User: How does a nanobody grip a mostly helical surface where oily side chains lie among polar and charged ones? The target is a DUF6455 family protein from Roseibium, or possibly one domain of it.

Target sequence: MNWMNRLNHRAELMGRMLETIGVNTHDLEGHIPGEELNAAAARCEDCSHAGECRTWLEQNACGSSVPMEACPNHDLFVTWSNKPPKSTS

Starting nanobody: QVQLVESGGGLVQPGGSLRLSCAASRSLLKYMVNGWYRQAPGKERESVASHLGDDKSYYADSVKGRFTISRDNAKNTVYLQMNSLKPEDTAVYYCTTNDIIHGEESWGQGTQVTVSS

Backbone model:
């Protein structure tokens, strides 16, 4: 029960983080390897900063150019944001 | 927005096995938290098993070692293999997903599992 609710909550937080920093969801579905997405979800599930994440998202509802500094996916999400090459091949 | 259809429930004797299937209407299952809940009459709904990504699985203590969750991304289907079934496993089993990208939870209609002599 609690661990399933935790997984769903963390998926929600991750999705809101990506939206806030301007990552295009099309890029996640078509251009980002599924293994990177799975690793990001696992880091978010293990993350001890979910309360800070929720507060940060409320404070940055208008958008942000970078993720929350304490986010375990900070560097990965920076890579995904603002320079998603249409193709890097 | 994903539609989920469960199947594979039924009546089985104690010690028996069933495999539940959850077919999804979209090919995005690999980007979702996939899971199973169950609810017995007069009891609260409880988490049974979930799959996070390709290689992480979680189980309730009451089913560890007996149930196995798996996923076939090519068929857009999540499975719950239930072995060594006991009368206390009797419940309606619900497949759920949560879209990691959009945070949208979806539920199936449920499938009845009855374990009785």
């Amino acid at each position: 029960m609690n661990w399933m609710n935790r997984l769903n909550h963390r998926a929600e937080l991750m999705g809101r983080m990506l939206e806030t920093i301007g990552v295009n969801t099309h890029d996640l579905e078509g251009h980002i390897p599924g293994e990177e997405l799975n690793a990001a979800a696992a880091r978010c599930e293990d993350c001890s900063h979910a309360g800070e994440c929720r507060t940060w998202l409320e404070q940055n509802a208008c958008g942000s150019s970078v993720p929350m500094e304490a986010c375990p996916n900070h560097d990965l999400f920076v890579t995904w944001s603002n320079k998603p090459p249409k193709s890097t091949s | 927005q994903v539609q989920l259809v469960e199947s594979g429930g039924g009546l089985v004797q104690p010690g028996g096995s069933l495999r539940l299937s959850c077919a999804a209407s979209r090919s995005l299952l690999k980007y979702m938290v996939n899971g199973w809940y169950r609810q017995a009459p007069g009891k609260e709904r409880e988490s049974v098993a979930s799959h996070l990504g390709d290689d992480k699985s979680y189980y309730a203590d009451s089913v560890k070692g007996r149930f196995t969750i798996s996923r076939d991304n090519a068929k857009n289907t999540v499975y719950l293999q239930m072995n060594s079934l006991k009368p206390e496993d009797t419940a309606v089993y619900y497949c759920t997903t949560n879209d990691i990208i959009h945070g949208e939870e979806s539920w199936g209609q449920g499938t009845q599992v009855t374990v009785s002599s």

Reply: It has to cover nonpolar surface without burying polar groups that have no partner. The structures and outcomes here all come from computation, with each modelled interface scored and nothing measured. Every mutant is built on and compared with the reference, the best design so far. Numbering is sequential along each chain, not an antibody scheme.

User: What does N98F+H102Y do in the binder's CDR3 loop?

Reply: It scores about level with the starting design, which remains the reference. Both positions receive larger aromatic side chains, but neither design docks convincingly, so there are no reliable contacts to compare.

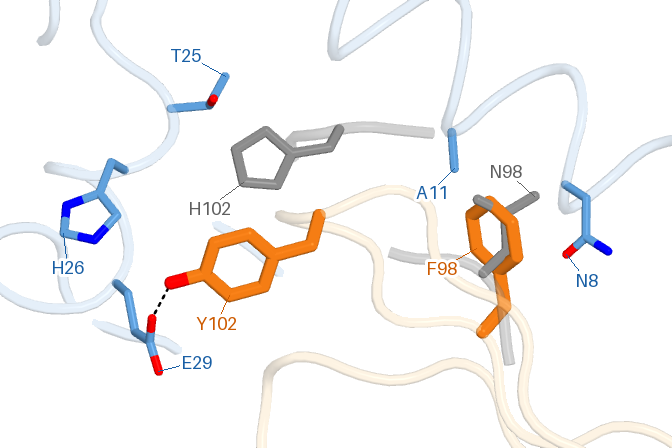
N98F+H102Y, with old side chains in gray, new ones in orange, and target residues N8, A11, T25, H26 and E29 in blue. Here and below, any dashes link polar atoms that lie close in one sampled model; the text counts only contacts that most of the models share.

User: And L28I+D54S?

Reply: Predicted binding is essentially unchanged, and the pair is not kept. Reshaping a CDR1 leucine and removing a CDR2 negative charge leaves the binder's placement uncertain.

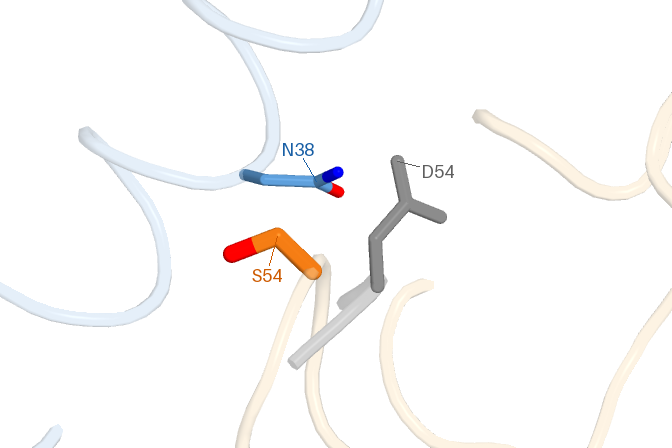
The binder's D54S beside target N38.

User: What about S50Y+G103H?

Reply: That mutant scores below the reference. Rings replace small residues in CDR2 and CDR3, but without a trustworthy pose, crowding is only a guess.

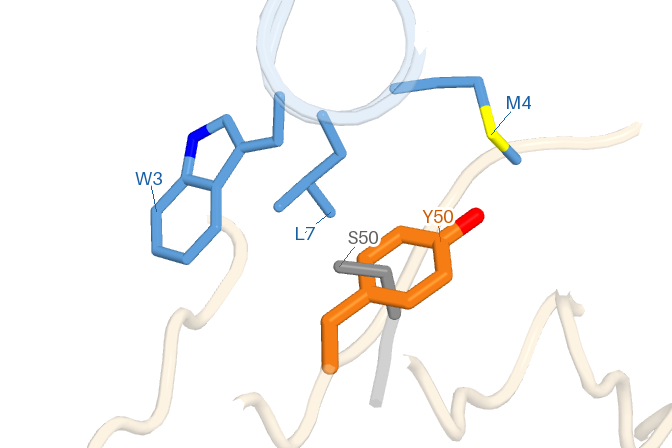
S50Y with target W3, M4 and L7.

User: How does S50I+Y59L fare?

Reply: It is predicted to bind worse. CDR2 trades hydroxyl-bearing side chains for pure hydrocarbons, and the docking is too uncertain to explain the drop.

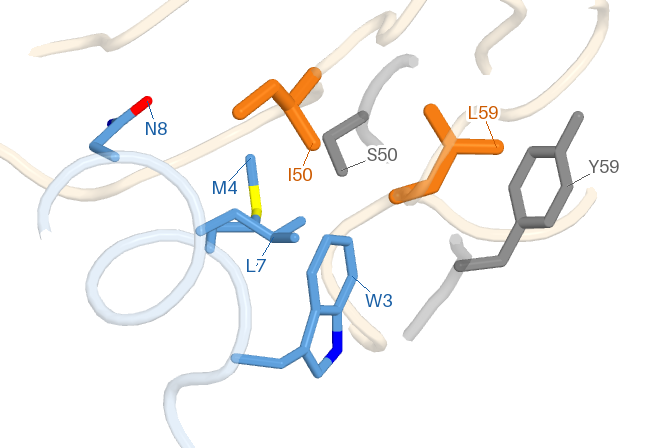
S50I+Y59L with target W3, M4, L7 and N8.

User: What happens with Y31V+D54A+I100L?

Reply: It scores much like the reference, which stays. CDR1 loses a ring, CDR2 loses a charge and CDR3 swaps isomers, yet no dependable binding mode appears.

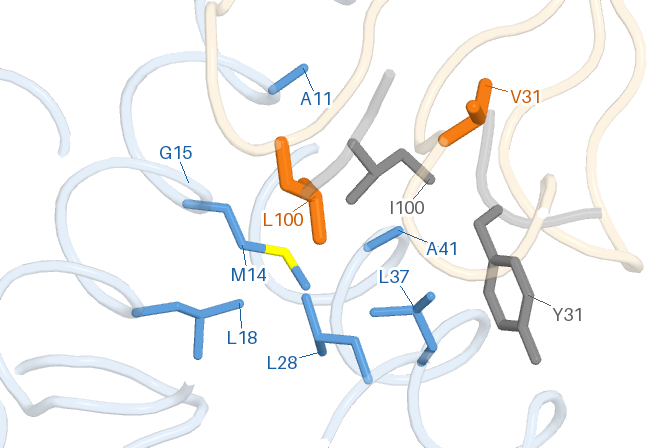
I100L and Y31V amid target residues including A11, M14, L18 and L37.

User: And Y31W+V33A+D54S?

Reply: This one scores below the reference. It enlarges one CDR1 side chain, trims another and again removes the CDR2 acid. The complex remains poorly defined, so contacts offer no explanation.

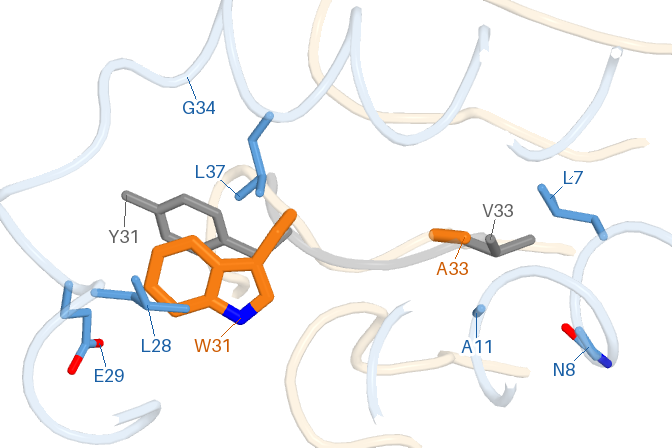
Y31W and V33A with target residues including L7, A11, L28 and L37.

User: What does G53I+D54S+K56R do?

Reply: It scores far above the starting design and becomes the reference. Where there was no reliable pose, CDR2 now lies against a helical stretch of the target. The binder's I53 rests on target L37 and A41, while its S54 sits against target A41 and A42 and hydrogen-bonds to E45. Binder R56 lies on target A42 and forms salt bridges with E45 and D46.

Isoleucine plausibly supplies nonpolar surface that glycine lacks, serine removes a negative charge near the target's acids, and arginine's broad, positive tip can span neighboring carboxylates. No mutation earns the credit alone, and D54S brings no gain in its earlier combinations.

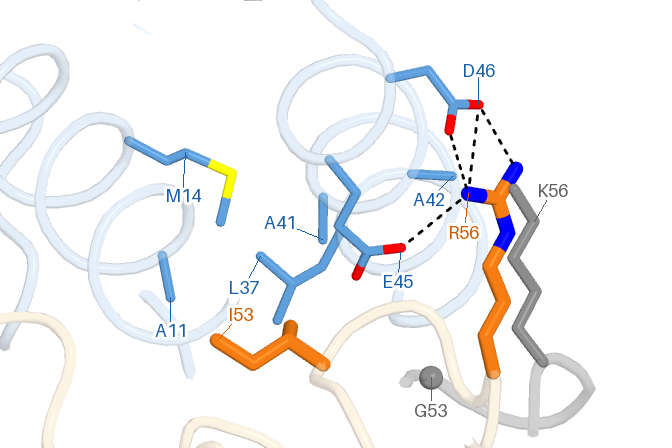
K56R and G53I with target residues including L37, A41, E45 and D46.

User: From there, what about G35N+S54R+I100L?

Reply: It is predicted to bind far worse. Binder N35 reaches target M4 and hydrogen-bonds to N8, where glycine had no stable contact, and binder residue 100 moves from target A11 to G15. The binder's R54 abandons serine's hydrogen bond to target E45 and lies against G34 and N38. Binder Y31, S50 and L52 also lose contacts. The larger side chains may be unsettling the fit despite finding new partners.

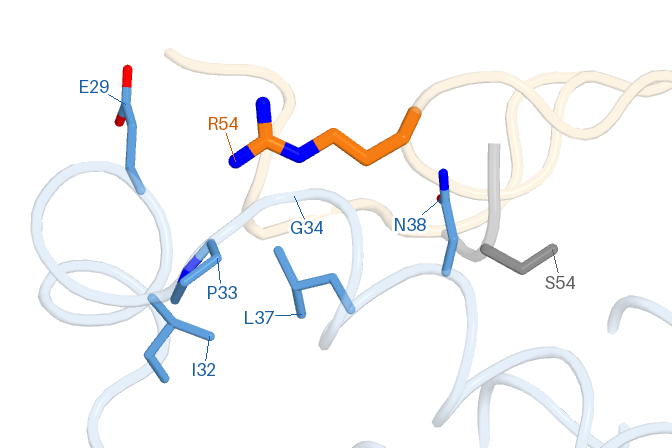
S54R, with the old binder overlaid on the new pose, near target residues including G34, L37 and N38.

User: How about Y31L+S50D?

Reply: The mutant scores far below the reference, and the binder shifts position. Its L31 keeps target L28 and L37 but exchanges E29 for T25. Binder S50 sat against target W3 and M4, whereas D50 hydrogen-bonds to target N5. The binder's I53 also comes away from target L37. A carboxylate probably suits the nonpolar W3 and M4 patch poorly, though the lost ring may matter too.

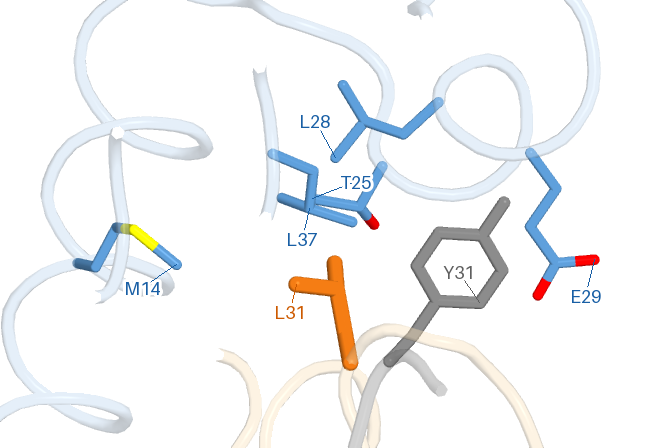
Y31L with target M14, T25, L28, E29 and L37.

User: And Y31F+I101F?

Reply: This pair is predicted to bind better and is carried forward. Binder I101 touched only target T25, while F101 spreads over target G15, L18, E19, T25 and L28. Glycine in a helix leaves room that a flat ring can fill, which may explain the gain. Binder F31 keeps target L28 and E29 and trades L37 for T25, so it may contribute as well. Elsewhere, binder K30 gains a hydrogen bond to the target's L28 backbone and binder Y58 one to target E45, while binder D55 loses its bond to target N38.

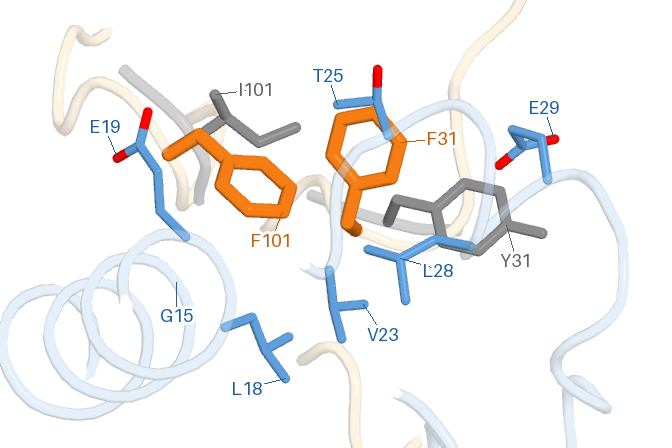
Y31F+I101F with target residues including G15, L18, T25 and L28.

User: What comes of L52E+S54G+R56E?

Reply: It scores far below the reference and no longer docks reliably. In the reference, binder L52 lies on target L7 and E45, binder S54 hydrogen-bonds to that same glutamate, and binder R56 pairs with target E45 and D46. The mutant removes those partners and adds negative charges facing an acidic patch, so repulsion is a likely cause.

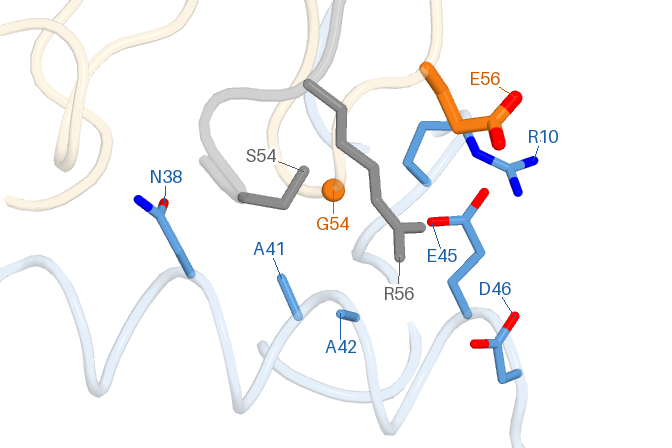
S54G and R56E with target residues including A42, E45 and D46.

User: What about G35E+I53F?

Reply: Predicted binding is far worse, again with no credible pose. Binder G35 only grazed target M4, while binder I53 fitted against target M14, L37 and A41, its backbone hydrogen-bonded to N38. Phenylalanine may be too bulky there, or glutamate may force a charge into a tight, nonpolar space.

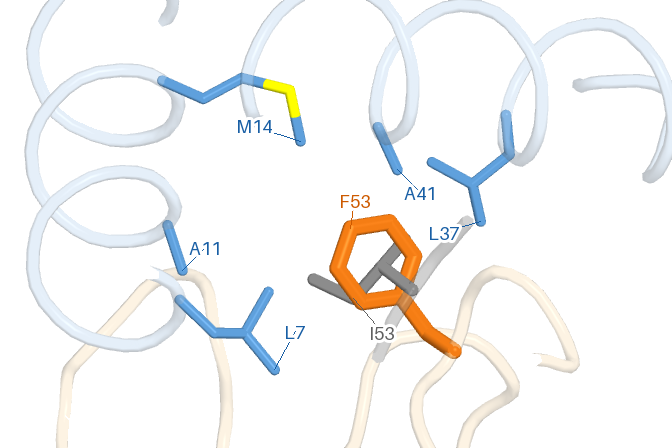
I53F with target L7, A11, M14, L37 and A41.

User: And I53Y+F101G+G103H?

Reply: That combination scores far below the reference. Binder Y53 touches target L37 and N38 but gives up M14 and A41. Without its ring, binder residue 101 merely brushes target G15 and T25, and binder H103, like the glycine before it, finds no lasting partner. Hydrogen bonds from binder K30 and N98 also disappear. Lost nonpolar contact in both loops is a reasonable explanation.

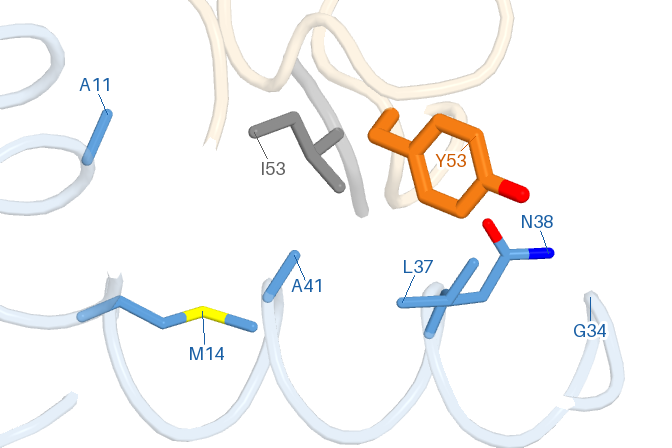
I53Y with target residues including M14, L37, N38 and A41.

User: What does I53Y+Y58H give?

Reply: It too is predicted to bind far worse. Binder H58 preserves tyrosine's contacts with target W3 and L7 and its hydrogen bond to E45. Binder Y53 keeps target M14 and A41 but loses L37 and the backbone bond to N38. Farther away, binder N98 loses target E12, and binder F101 exchanges target G15 for N24. Suspicion falls on the ring at position 53, although it is never tested alone.

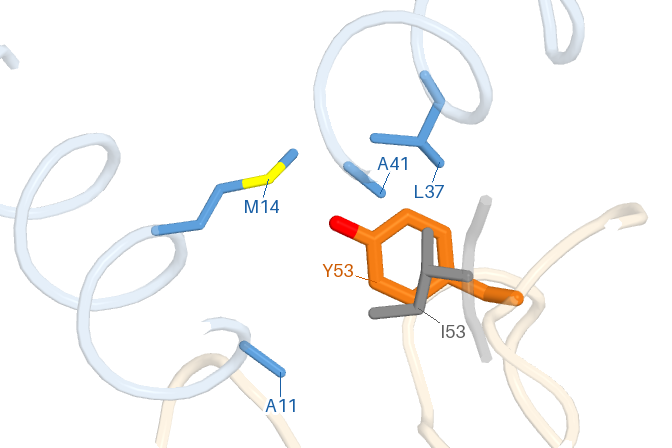
I53Y with target A11, M14, L37 and A41.

User: How does V33Y+S54A do?

Reply: It scores far below the reference, with an altered pose. Binder V33 only skimmed target N8 and A11, whereas Y33 presses on target M4 and L7 and hydrogen-bonds to N8. Binder A54 lacks the hydroxyl that bonded to target E45 and hardly reaches N38 and A42. The binder's R26 and M32 gain contacts as its K30 and F31 lose some. Tyrosine may be levering the binder aside just as alanine weakens the CDR2 anchor.

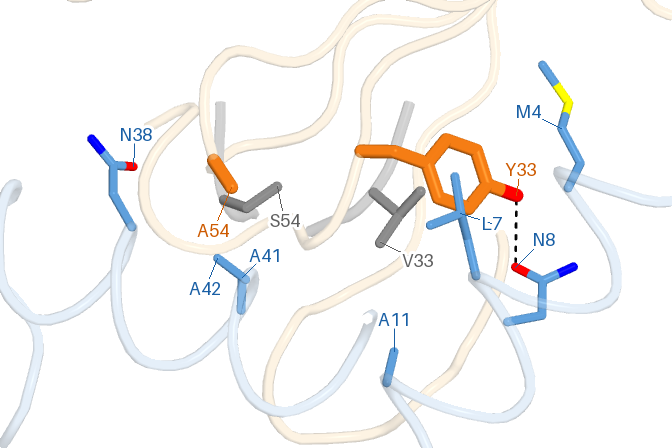
V33Y+S54A with target residues including M4, L7, N8 and A42.

User: And V33I+F101H?

Reply: This mutant is predicted to bind far worse. Binder I33 sits more snugly on target N8 and A11, but binder H101 replaces phenylalanine's broad contact with a hydrogen bond to the target's T25 backbone. Binder K30 and Y58 lose their hydrogen bonds too. Histidine is smaller and more polar, so it probably covers the leucine-lined patch less well.

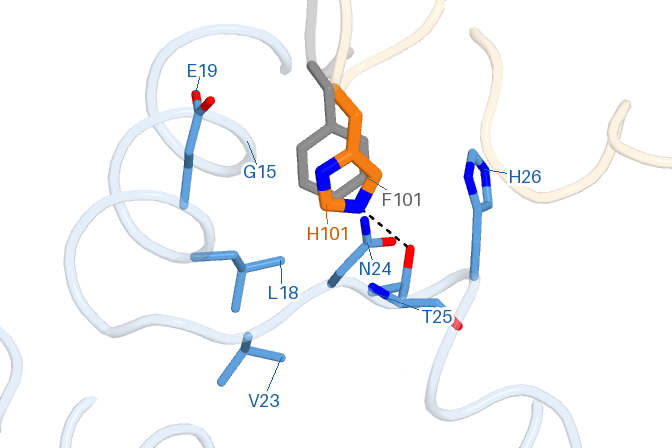
F101H with target residues including G15, L18, E19 and T25.

User: What about L52H+R56M?

Reply: The pair scores far below the reference. Binder H52 retains target L7 but loses E45. Binder M56 has no persistent contact, where arginine touched target A42 and paired with E45 and D46. The missing salt bridges are a likely cause, though L52H may share the blame.

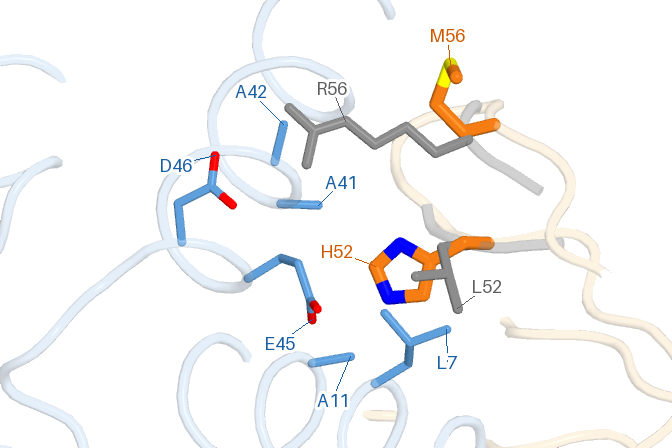
L52H+R56M with target residues including L7, A42, E45 and D46.

User: And K30N+N98F?

Reply: It scores above the reference and replaces it. Binder F98 trades asparagine's hydrogen bond to target E12 for packing against N8 and E12. Binder N30 just brushes target L37, where lysine lay on L28 and L37 and bonded to the L28 backbone. Binder D55 regains its hydrogen bond to target N38, while binder Y58 loses its bond to target E45.

The ring may cover the helix better, but these mixed changes do not clearly explain the gain. N98F brings no improvement alongside H102Y in the starting design, so its value may depend on an established pose, or K30N may be responsible.

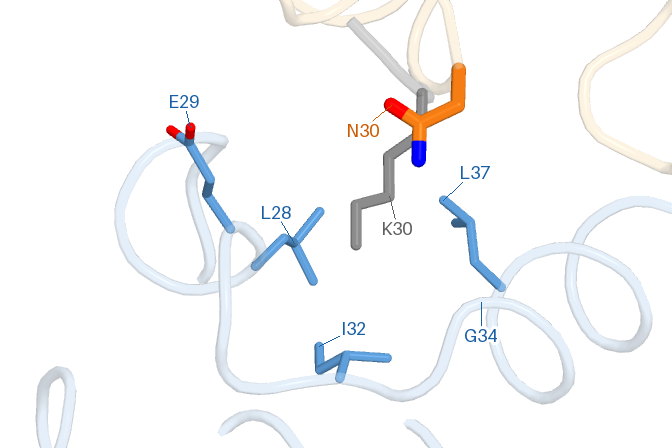
K30N with target L28, E29, I32, G34 and L37.

User: Which design is best overall?

Reply: It is the one carrying K30N+Y31F+G53I+D54S+K56R+N98F+I101F, which is predicted to bind far better than the start and has a confidently modelled interface.

Final nanobody: QVQLVESGGGLVQPGGSLRLSCAASRSLLNFMVNGWYRQAPGKERESVASHLISDRSYYADSVKGRFTISRDNAKNTVYLQMNSLKPEDTAVYYCTTFDIFHGEESWGQGTQVTVSS

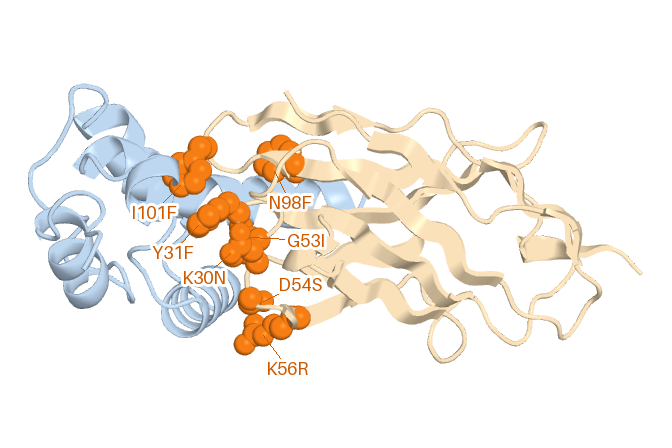
The whole final complex, with the target in pale blue, the binder in pale orange and side chains that differ from the start as orange spheres.

User: So what does this target want from a binder?

Reply: The predictions favor a CDR2 that combines nonpolar fit with partners for the target's acids. That means aliphatic I53 against target M14, L37 and A41, a small hydrogen-bonding S54 at target E45, and positive R56 across target E45 and D46. Binder L52 lies on target L7 and E45, and binder D55 bonds to target N38.

In the other loops they favor phenylalanine: F101 over target G15, L18, T25 and L28, F31 on target L28 and L37, and F98 on target N8 and E12. Binder I100 adds contact with target A11 and G15. The target's N-terminal stretch, from N2 to L7, is covered by the binder's small S50 and aromatic Y58, together with framework Y37 and S47.

They disfavor acids at binder positions 50, 52 and 56, rings at 53, extra bulk at 33, 35 and 50, and replacing S54, R56 or F101. These lessons are inferences from mutations made in combination, but together they favor adding contact where it leaves the CDR2 fit and the F101 ring in place.